# Antibody Fv design against a Bdellovibrionota ferredoxin-type protein

The starting design was an antibody Fv whose heavy and light chains met over a helix of the target, a 2Fe-2S ferredoxin-type domain-containing protein from Bdellovibrionota. All structures and binding effects here were computed, and none was measured.

Target sequence: MPSVSISLNPDKPEEIQELEVELNQTIFDECEQKGIKLPHGCLAGSCGSCRIEVIEGSELLKPPSLIEQNTIDALKEEMIERYGEEFITGKEIRLSCRTRLINDGNVSFRPIK

Starting design: VH: QVQLVQSGAEVKKPGSSVKVSCKASGGSINEDLISWVRQAPGQGLEWMGWIIPFIRKTNYAQKFQGRVIITADESSNTAYMELNSLKSEDTAVYYCAKLRDDNGYDPDDPVGDVLDIWGQGTMVTVSS VL: DIVLTQTPLSLPVSLGDQASISCRSSQSLLYKGGYNYLHWYLQKPGQSPKLLIYKASNRYSGVPDRFSGSGSGTDFTLKISRVEAEDLGVYFCSQVLKSLRATFGAGTKLELK

The two are predicted to dock like this:
Amino acid sequence: MPSVSISLNPDKPEEIQELEVELNQTIFDECEQKGIKLPHGCLAGSCGSCRIEVIEGSELLKPPSLIEQNTIDALKEEMIERYGEEFITGKEIRLSCRTRLINDGNVSFRPIK
Amino acid sequence: QVQLVQSGAEVKKPGSSVKVSCKASGGSINEDLISWVRQAPGQGLEWMGWIIPFIRKTNYAQKFQGRVIITADESSNTAYMELNSLKSEDTAVYYCAKLRDDNGYDPDDPVGDVLDIWGQGTMVTVSS
Amino acid sequence: DIVLTQTPLSLPVSLGDQASISCRSSQSLLYKGGYNYLHWYLQKPGQSPKLLIYKASNRYSGVPDRFSGSGSGTDFTLKISRVEAEDLGVYFCSQVLKSLRATFGAGTKLELK
Repeated sequence: MPSVSISLNPDKPEEIQELEVELNQTIFDECEQKGIKLPHGCLAGSCGSCRIEVIEGSELLKPPSLIEQNTIDALKEEMIERYGEEFITGKEIRLSCRTRLINDGNVSFRPIK
Repeated sequence: QVQLVQSGAEVKKPGSSVKVSCKASGGSINEDLISWVRQAPGQGLEWMGWIIPFIRKTNYAQKFQGRVIITADESSNTAYMELNSLKSEDTAVYYCAKLRDDNGYDPDDPVGDVLDIWGQGTMVTVSS
Repeated sequence: DIVLTQTPLSLPVSLGDQASISCRSSQSLLYKGGYNYLHWYLQKPGQSPKLLIYKASNRYSGVPDRFSGSGSGTDFTLKISRVEAEDLGVYFCSQVLKSLRATFGAGTKLELK
């Protein structure tokens, strides 16, 4: 069964919520529909505020489109400027409002503010 | 089904500006990218810049930096390209083209991340 | 910027001939998802470019099966198995990657002998 594992509390990373999800739906929409609040953008529908770190299961996700990847790269530059390069080193950044689980399995992630 | 219809041909004097419109029908431009490409008579295709309307982000080719302004109006579903300080070498057909965002489409349909829909082109002639 | 080099620049044919056009990229166009981001367009006089082949080998909707694309990495080929009069015009290869900055080959004019 496709599922996600979510670390919502940065102070308690071991506290995981698990959620069964439908394939080919965005992670954001599946979480919202099932009562899990993720950070999200302004009224203009900006994807930048819906950023997540993928911890495991990246291969189960639809690869980023060129537009999503361009946006991710810009967010990484902003985060490096604000928090330093070490903050994003080794992290896989995606946009939950654009990211779809397309293969059966579990993806684990946590939101980034 | 999506169509891009551009504004009509223009004749301009050197030093003036031109603003070409690109109106979409059959779909919204807000979640896609609109790219502008020109072609001088008998020449190849030259990319000028793009806009992603929903995040209000633009990028311009270095050659046109400072002279080109690309905008979009969500309410009229129209993108615009303005080229300032026109020179005779700016005489060209100007195209808008849409790059579809693959992320919102059927995963069994691989058409995305490619400029698949082009406007009909707008001839801009710069002569004194 | 990624440079695309097309050969030949002019290709005289007779109707019914097989035609083959080459495009070489200055960098690999193999990208996330295992796709090669190389596309082929046909431009007839007075018309905008029309997409023929996307991501190296996929025919766009309405494109006859006499058109085929192949190649990987830096070397790509467009073939027309039997040239028809409607196939005459200028063929361009093109790439777009995560910068979203398009580049184009110089074009190959397919024309009657």

Numbering runs sequentially along each chain. Antibody residues are marked heavy or light, and unmarked residues belong to the target.

On the helix, L66 lay against light Y31, Y37, V96 and L100, while I67 met heavy L33, I52, F54 and L99. Heavy D113 hydrogen-bonded to the L66 backbone, and heavy D101 to S65. In the surrounding loops, heavy D101 formed a salt bridge with R98, as did heavy D102 with K62.

## 1. Heavy 52 and 104

Two heavy substitutions, I to L at position 52 and G to T at position 104, were together predicted to improve binding. Heavy L52 kept the nonpolar contact with I67, using a differently branched side chain. In CDR-H3, the glycine had only grazed R100, whereas heavy T104 made a backbone hydrogen bond to K62, perhaps steadying the loop. Either could have contributed, and this design became the incumbent.

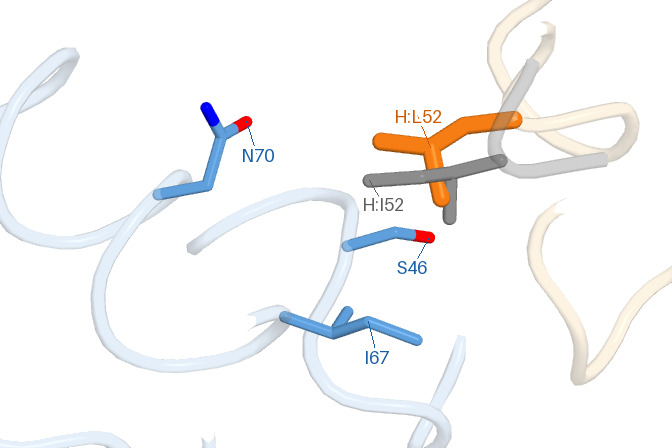
Heavy I to L at position 52 near S46, I67 and N70, with the old side chain gray, the new one orange and target residues blue. Dashes in these pictures mark polar contacts in a single prediction; the text goes by what most predictions agree on, which may be fewer bonds.

## 2. Heavy 57 and light 98

K to L at heavy position 57, with K to Y at light position 98, was expected to hurt. Heavy L57 rested on A74, which the lysine had only brushed, and neither residue at light 98 held a steady contact. Heavy I55 lost S46 and light K32 lost P64, possibly outweighing the new packing. The incumbent stayed.

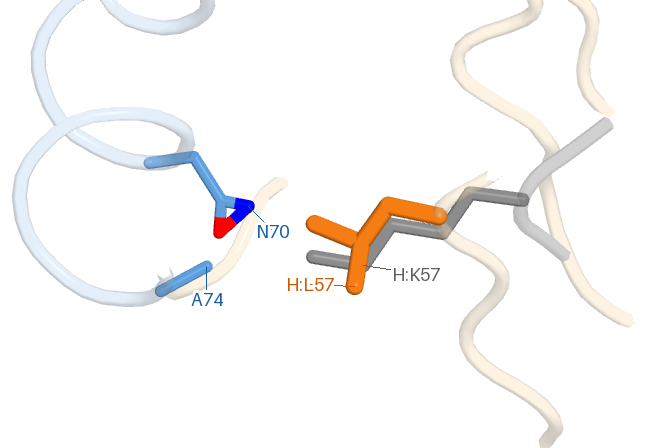
Heavy K to L at position 57, beside N70 and A74.

## 3. Heavy 113 and light 97

This design combined D to S at heavy position 113 with L to D at light position 97 and was predicted to impair binding. The shorter, neutral serine lost the hydrogen bond to the L66 backbone, and light D97 lost the leucine's faint contact with L66. The pose shifted, and the salt bridge to K62 broke. Neither substitution was kept.

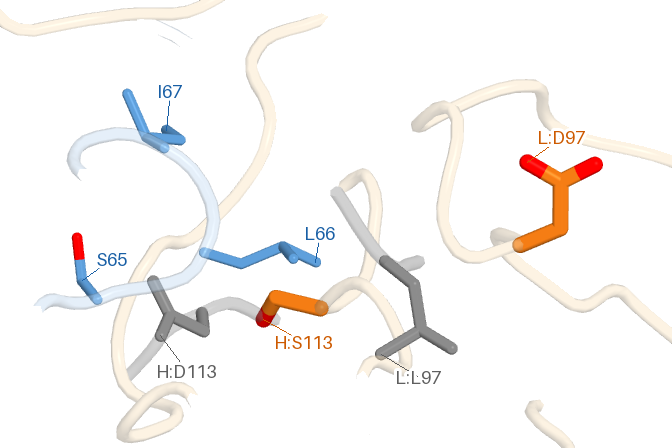
Heavy D to S at position 113 and light L to D at position 97, with S65, L66 and I67.

## 4. Heavy 101 and 113

On the heavy chain, D to Y at position 101 and D to W at position 113 were expected to hurt severely. The aspartates had hydrogen-bonded to S65 and the L66 backbone, at the start of the helix. Large rings may not fit there, but no reliable pose emerged to show this. The incumbent stood.

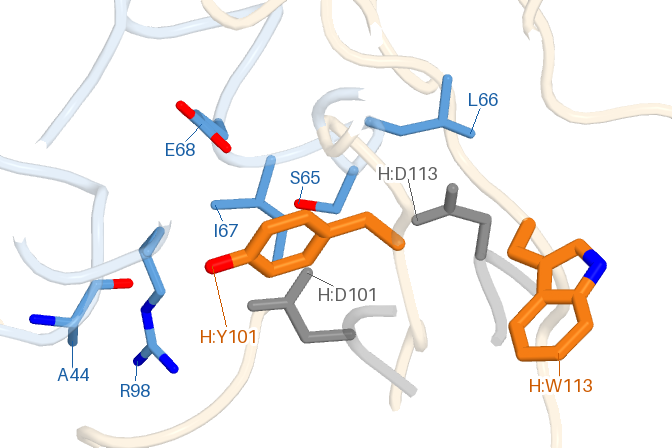
Heavy D to Y at position 101 and D to W at position 113, laid onto the earlier pose near S65, L66, I67 and R98.

## 5. Heavy 113 and light 97

Pairing D to S at heavy position 113 with L to V at light position 97 was predicted to impair binding greatly. Both old residues had reached L66, but neither replacement held a steady contact. The Fv shifted, losing the K62 salt bridge and heavy T104's hydrogen bond. The contacts at light 97 did not explain why valine fared worse than aspartate had in design 3. The pair was dropped.

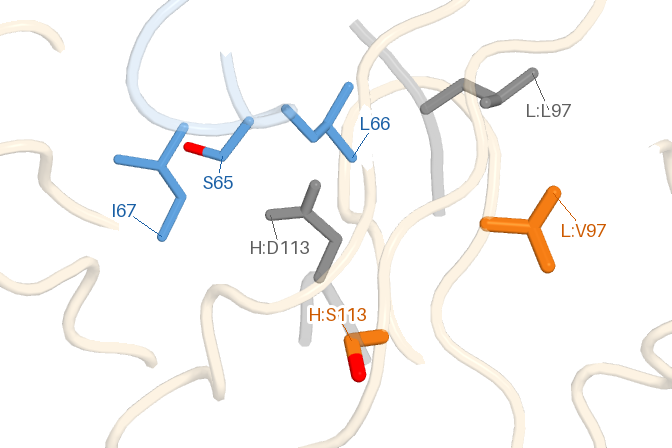
Heavy D to S at position 113 and light L to V at position 97, with S65, L66 and I67.

## 6. Heavy 52 and 54, light 97

Heavy L to I at position 52 and F to H at position 54, plus light L to D at position 97, were expected to hurt. In a shifted pose, heavy 52 moved from I67 to N70, and the more polar heavy H54 traded C42 for C47 and T71. Light 97 remained marginal. New salt bridges to R98 apparently did not compensate for the disturbed packing, and the incumbent remained.

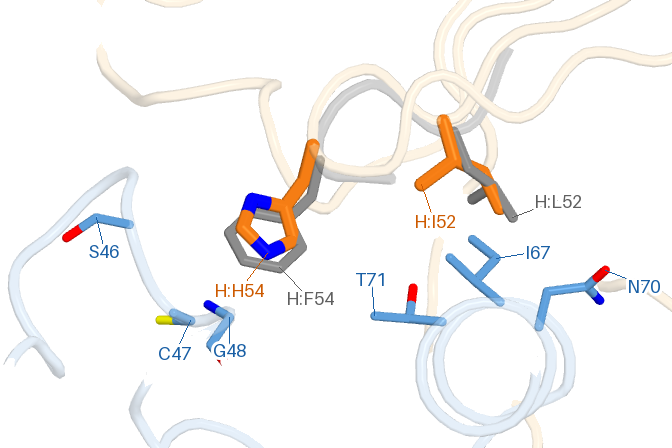
Heavy F to H at position 54 and L to I at position 52 near C47, I67, N70 and T71, with the old binder laid onto the new pose.

## 7. Light 31 and 37

In CDR-L1, Y to Q at position 31 and Y to I at position 37 were predicted to impair binding sharply. Both tyrosines had pressed against L66. Light Q31 made no lasting contact, light I37 scarcely reached L66, and the pose moved. Broad rings probably covered this leucine better, and the tyrosines were retained.

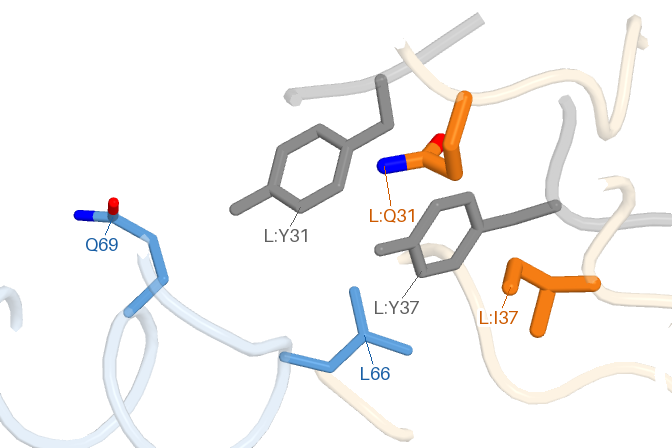
Light Y to Q at position 31 and Y to I at position 37, beside L66 and Q69.

## 8. Heavy 102 and 113

The heavy substitutions D to E at position 102 and D to H at position 113 were expected to hurt badly. Despite keeping its charge, the longer heavy E102 lost the salt bridge and backbone hydrogen bond to K62. Heavy H113 touched L66 without bonding to its backbone. Precise polar geometry seemed to matter, and the design was set aside.

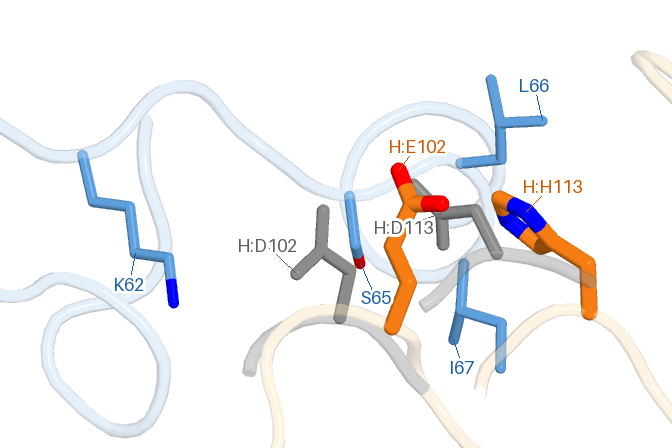
Heavy D to H at position 113 and D to E at position 102, with K62, S65 and L66.

## 9. Heavy 54 and 113

With heavy F to Q at position 54 and D to R at position 113, predicted binding was greatly impaired. The phenylalanine had lain against C42, and the aspartate had bonded to the L66 backbone. No dependable pose was obtained, though a positive charge generally suits the start of a helix poorly. The incumbent was unchanged.

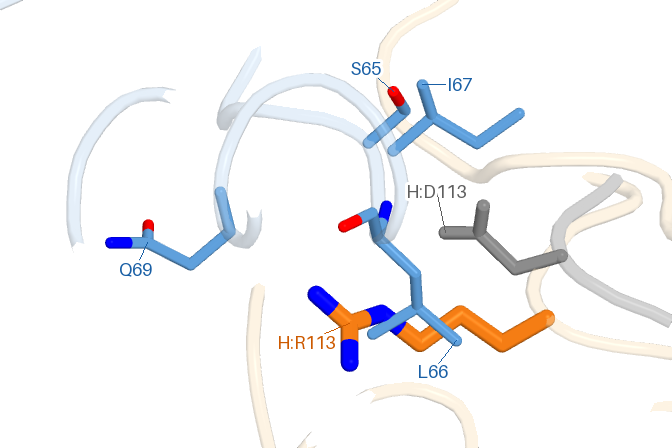
Heavy D to R at position 113, laid onto the earlier pose near S65, L66, I67 and Q69.

## 10. Heavy 52 and 103, light 31

Heavy L to I at position 52 and N to Q at position 103, with light Y to F at position 31, were predicted to impair binding. Heavy I52 left I67, and the longer heavy Q103 lost both the packing against R98 and the backbone hydrogen bond to R100. Light F31 still covered L66, so the heavy changes seemed the likelier cause. None was carried forward.

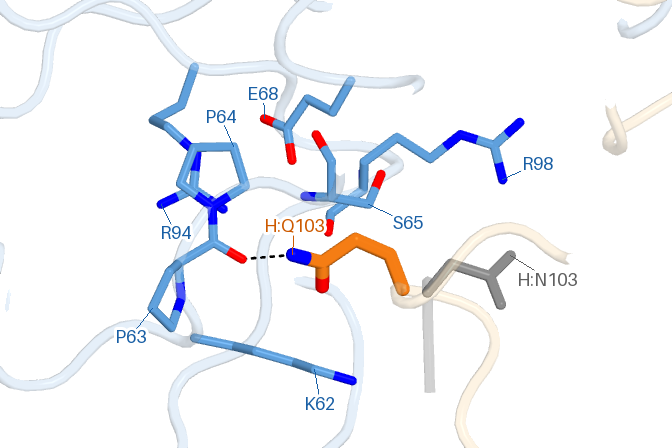
Heavy N to Q at position 103, with target residues including K62, S65 and R98.

## 11. Heavy 33 and 99, light 32

Heavy L to S at position 33 and L to H at position 99, alongside light K to M at position 32, were expected to hurt greatly. Heavy L99 had sat against I67, with heavy L33 at its fringe, and light K32 had met P64. Polar replacements may have spoiled the nonpolar surroundings of I67, but the pose was too uncertain to tell. The design was discarded.

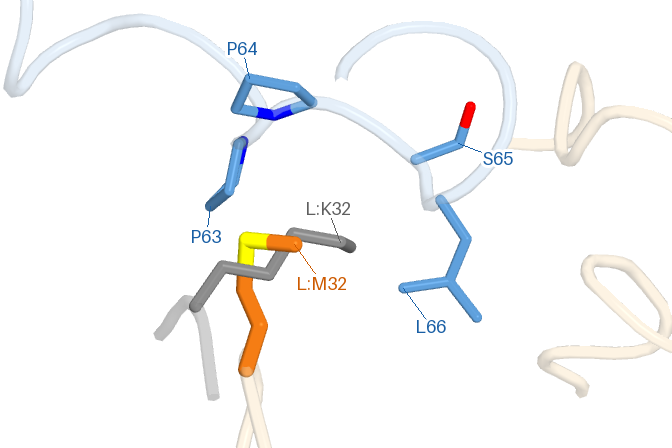
Light K to M at position 32, near P63, P64, S65 and L66.

## 12. Heavy 54 and light 96

F to I at heavy position 54 and V to E at light position 96 were expected to help. The smaller, still nonpolar heavy I54 preserved the C42 contact, while light E96, like the valine, only skimmed L66. The benefit may have been indirect, since heavy E31 gained a salt bridge with R98 and heavy W50 settled against N70. This design became the incumbent.

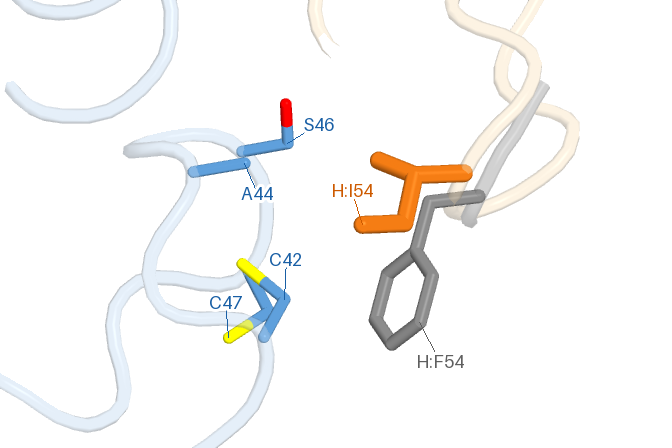
Heavy F to I at position 54, beside C42, A44, S46 and C47.

## 13. Heavy 105 and 111

Heavy Y to D at position 105 and V to G at position 111 left predicted binding about the same. Heavy D105 touched N24 as the tyrosine had, and heavy 111 had no steady contact either way. A backbone hydrogen bond gained at R100 may have balanced one lost at K62. The incumbent was kept.

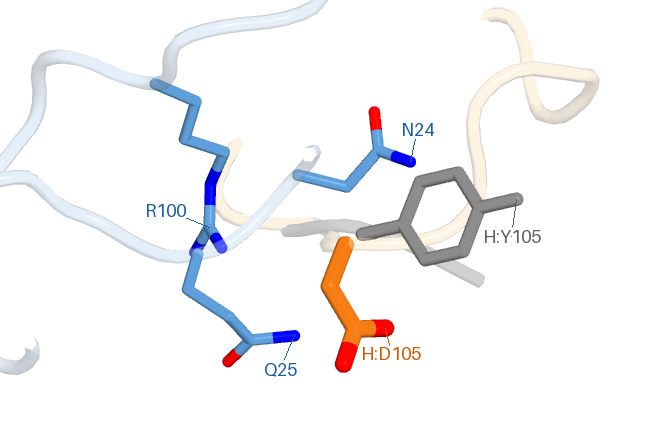
Heavy Y to D at position 105, near N24, Q25 and R100.

## 14. Heavy 57 and 113

Combining heavy K to R at position 57 with heavy D to L at position 113 was predicted to impair binding severely. Heavy R57 made fuller contact with A74. Heavy L113 still touched L66, but its side chain could not accept the backbone's hydrogen bond. Heavy E31 also lost R98, and heavy I54 lost C42. Both substitutions were dropped.

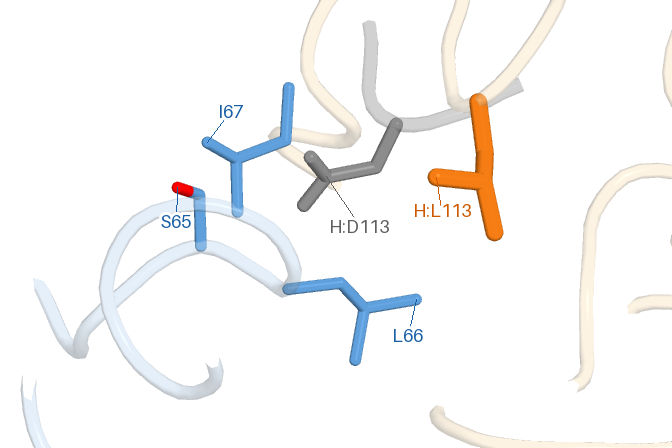
Heavy D to L at position 113, with S65, L66 and I67.

## 15. Heavy 56, 105 and 110

Three heavy substitutions, R to G at position 56, Y to D at position 105 and P to D at position 110, were predicted to improve binding. Heavy 56 and 110 had no stable contacts before or after, and heavy D105 exchanged packing against N24 for glancing contact with N24, Q25 and R100. Heavy T104 gained a backbone hydrogen bond to R100 and heavy P107 reached N24, while heavy D102 lost its bonds to K62. Those gains had also appeared in design 13, so the contacts did not explain the improvement. All three substitutions were kept.

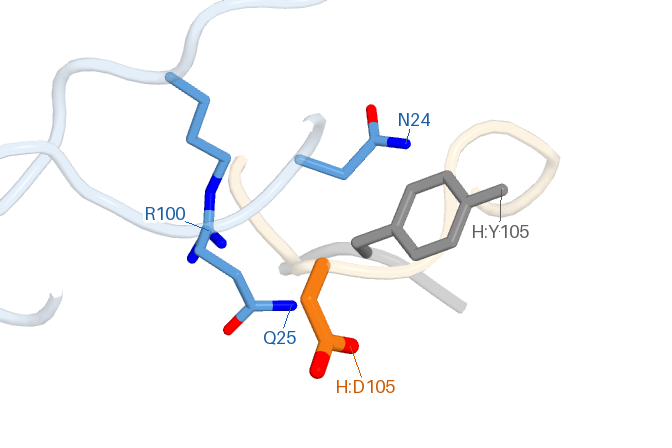
Heavy Y to D at position 105, with N24, Q25 and R100.

## The final design and what the target favored

Design 15 was the best overall and was predicted to bind far better than the start. It carried heavy L52, I54, G56, T104, D105 and D110, and light E96.

Final design: VH: QVQLVQSGAEVKKPGSSVKVSCKASGGSINEDLISWVRQAPGQGLEWMGWILPIIGKTNYAQKFQGRVIITADESSNTAYMELNSLKSEDTAVYYCAKLRDDNTDDPDDDVGDVLDIWGQGTMVTVSS VL: DIVLTQTPLSLPVSLGDQASISCRSSQSLLYKGGYNYLHWYLQKPGQSPKLLIYKASNRYSGVPDRFSGSGSGTDFTLKISRVEAEDLGVYFCSQELKSLRATFGAGTKLELK

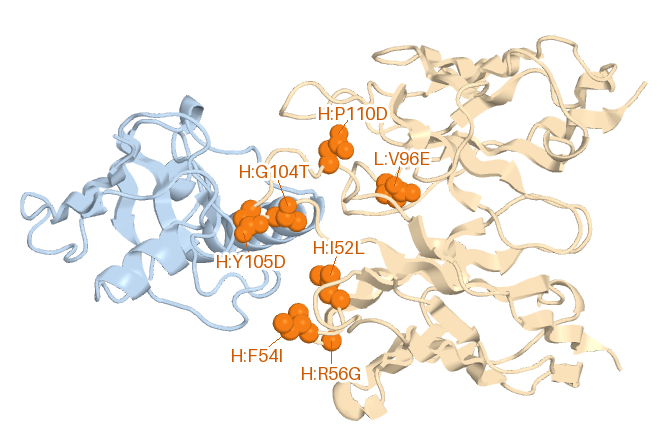
The whole final complex, with the target pale blue, the binder pale orange and side chains that differ from the start as orange spheres.

The predictions favored nonpolar cover for the helix: aromatic rings at light 31 and 37 against L66, leucines at heavy 52 and 99 against I67, and light L100 touching both. Aliphatic heavy I54 and I55 suited the loop holding C42, S46 and C47.

They also favored short polar side chains nearby, with heavy D113 bonding to the L66 backbone, heavy D101 to S65 and R98, and heavy N103 to R98 and R100. Heavy D113 plausibly capped the start of the helix, and every design that replaced it fared worse, though always alongside another substitution. Acidic heavy E31 complemented R98, whereas the final design did without the K62 salt bridge.

With the caution that no substitution was tested alone, the predictions argued against replacing heavy D113, enlarging heavy 101 to 103, removing the rings around L66, or placing polar side chains at heavy 33, 54 and 99.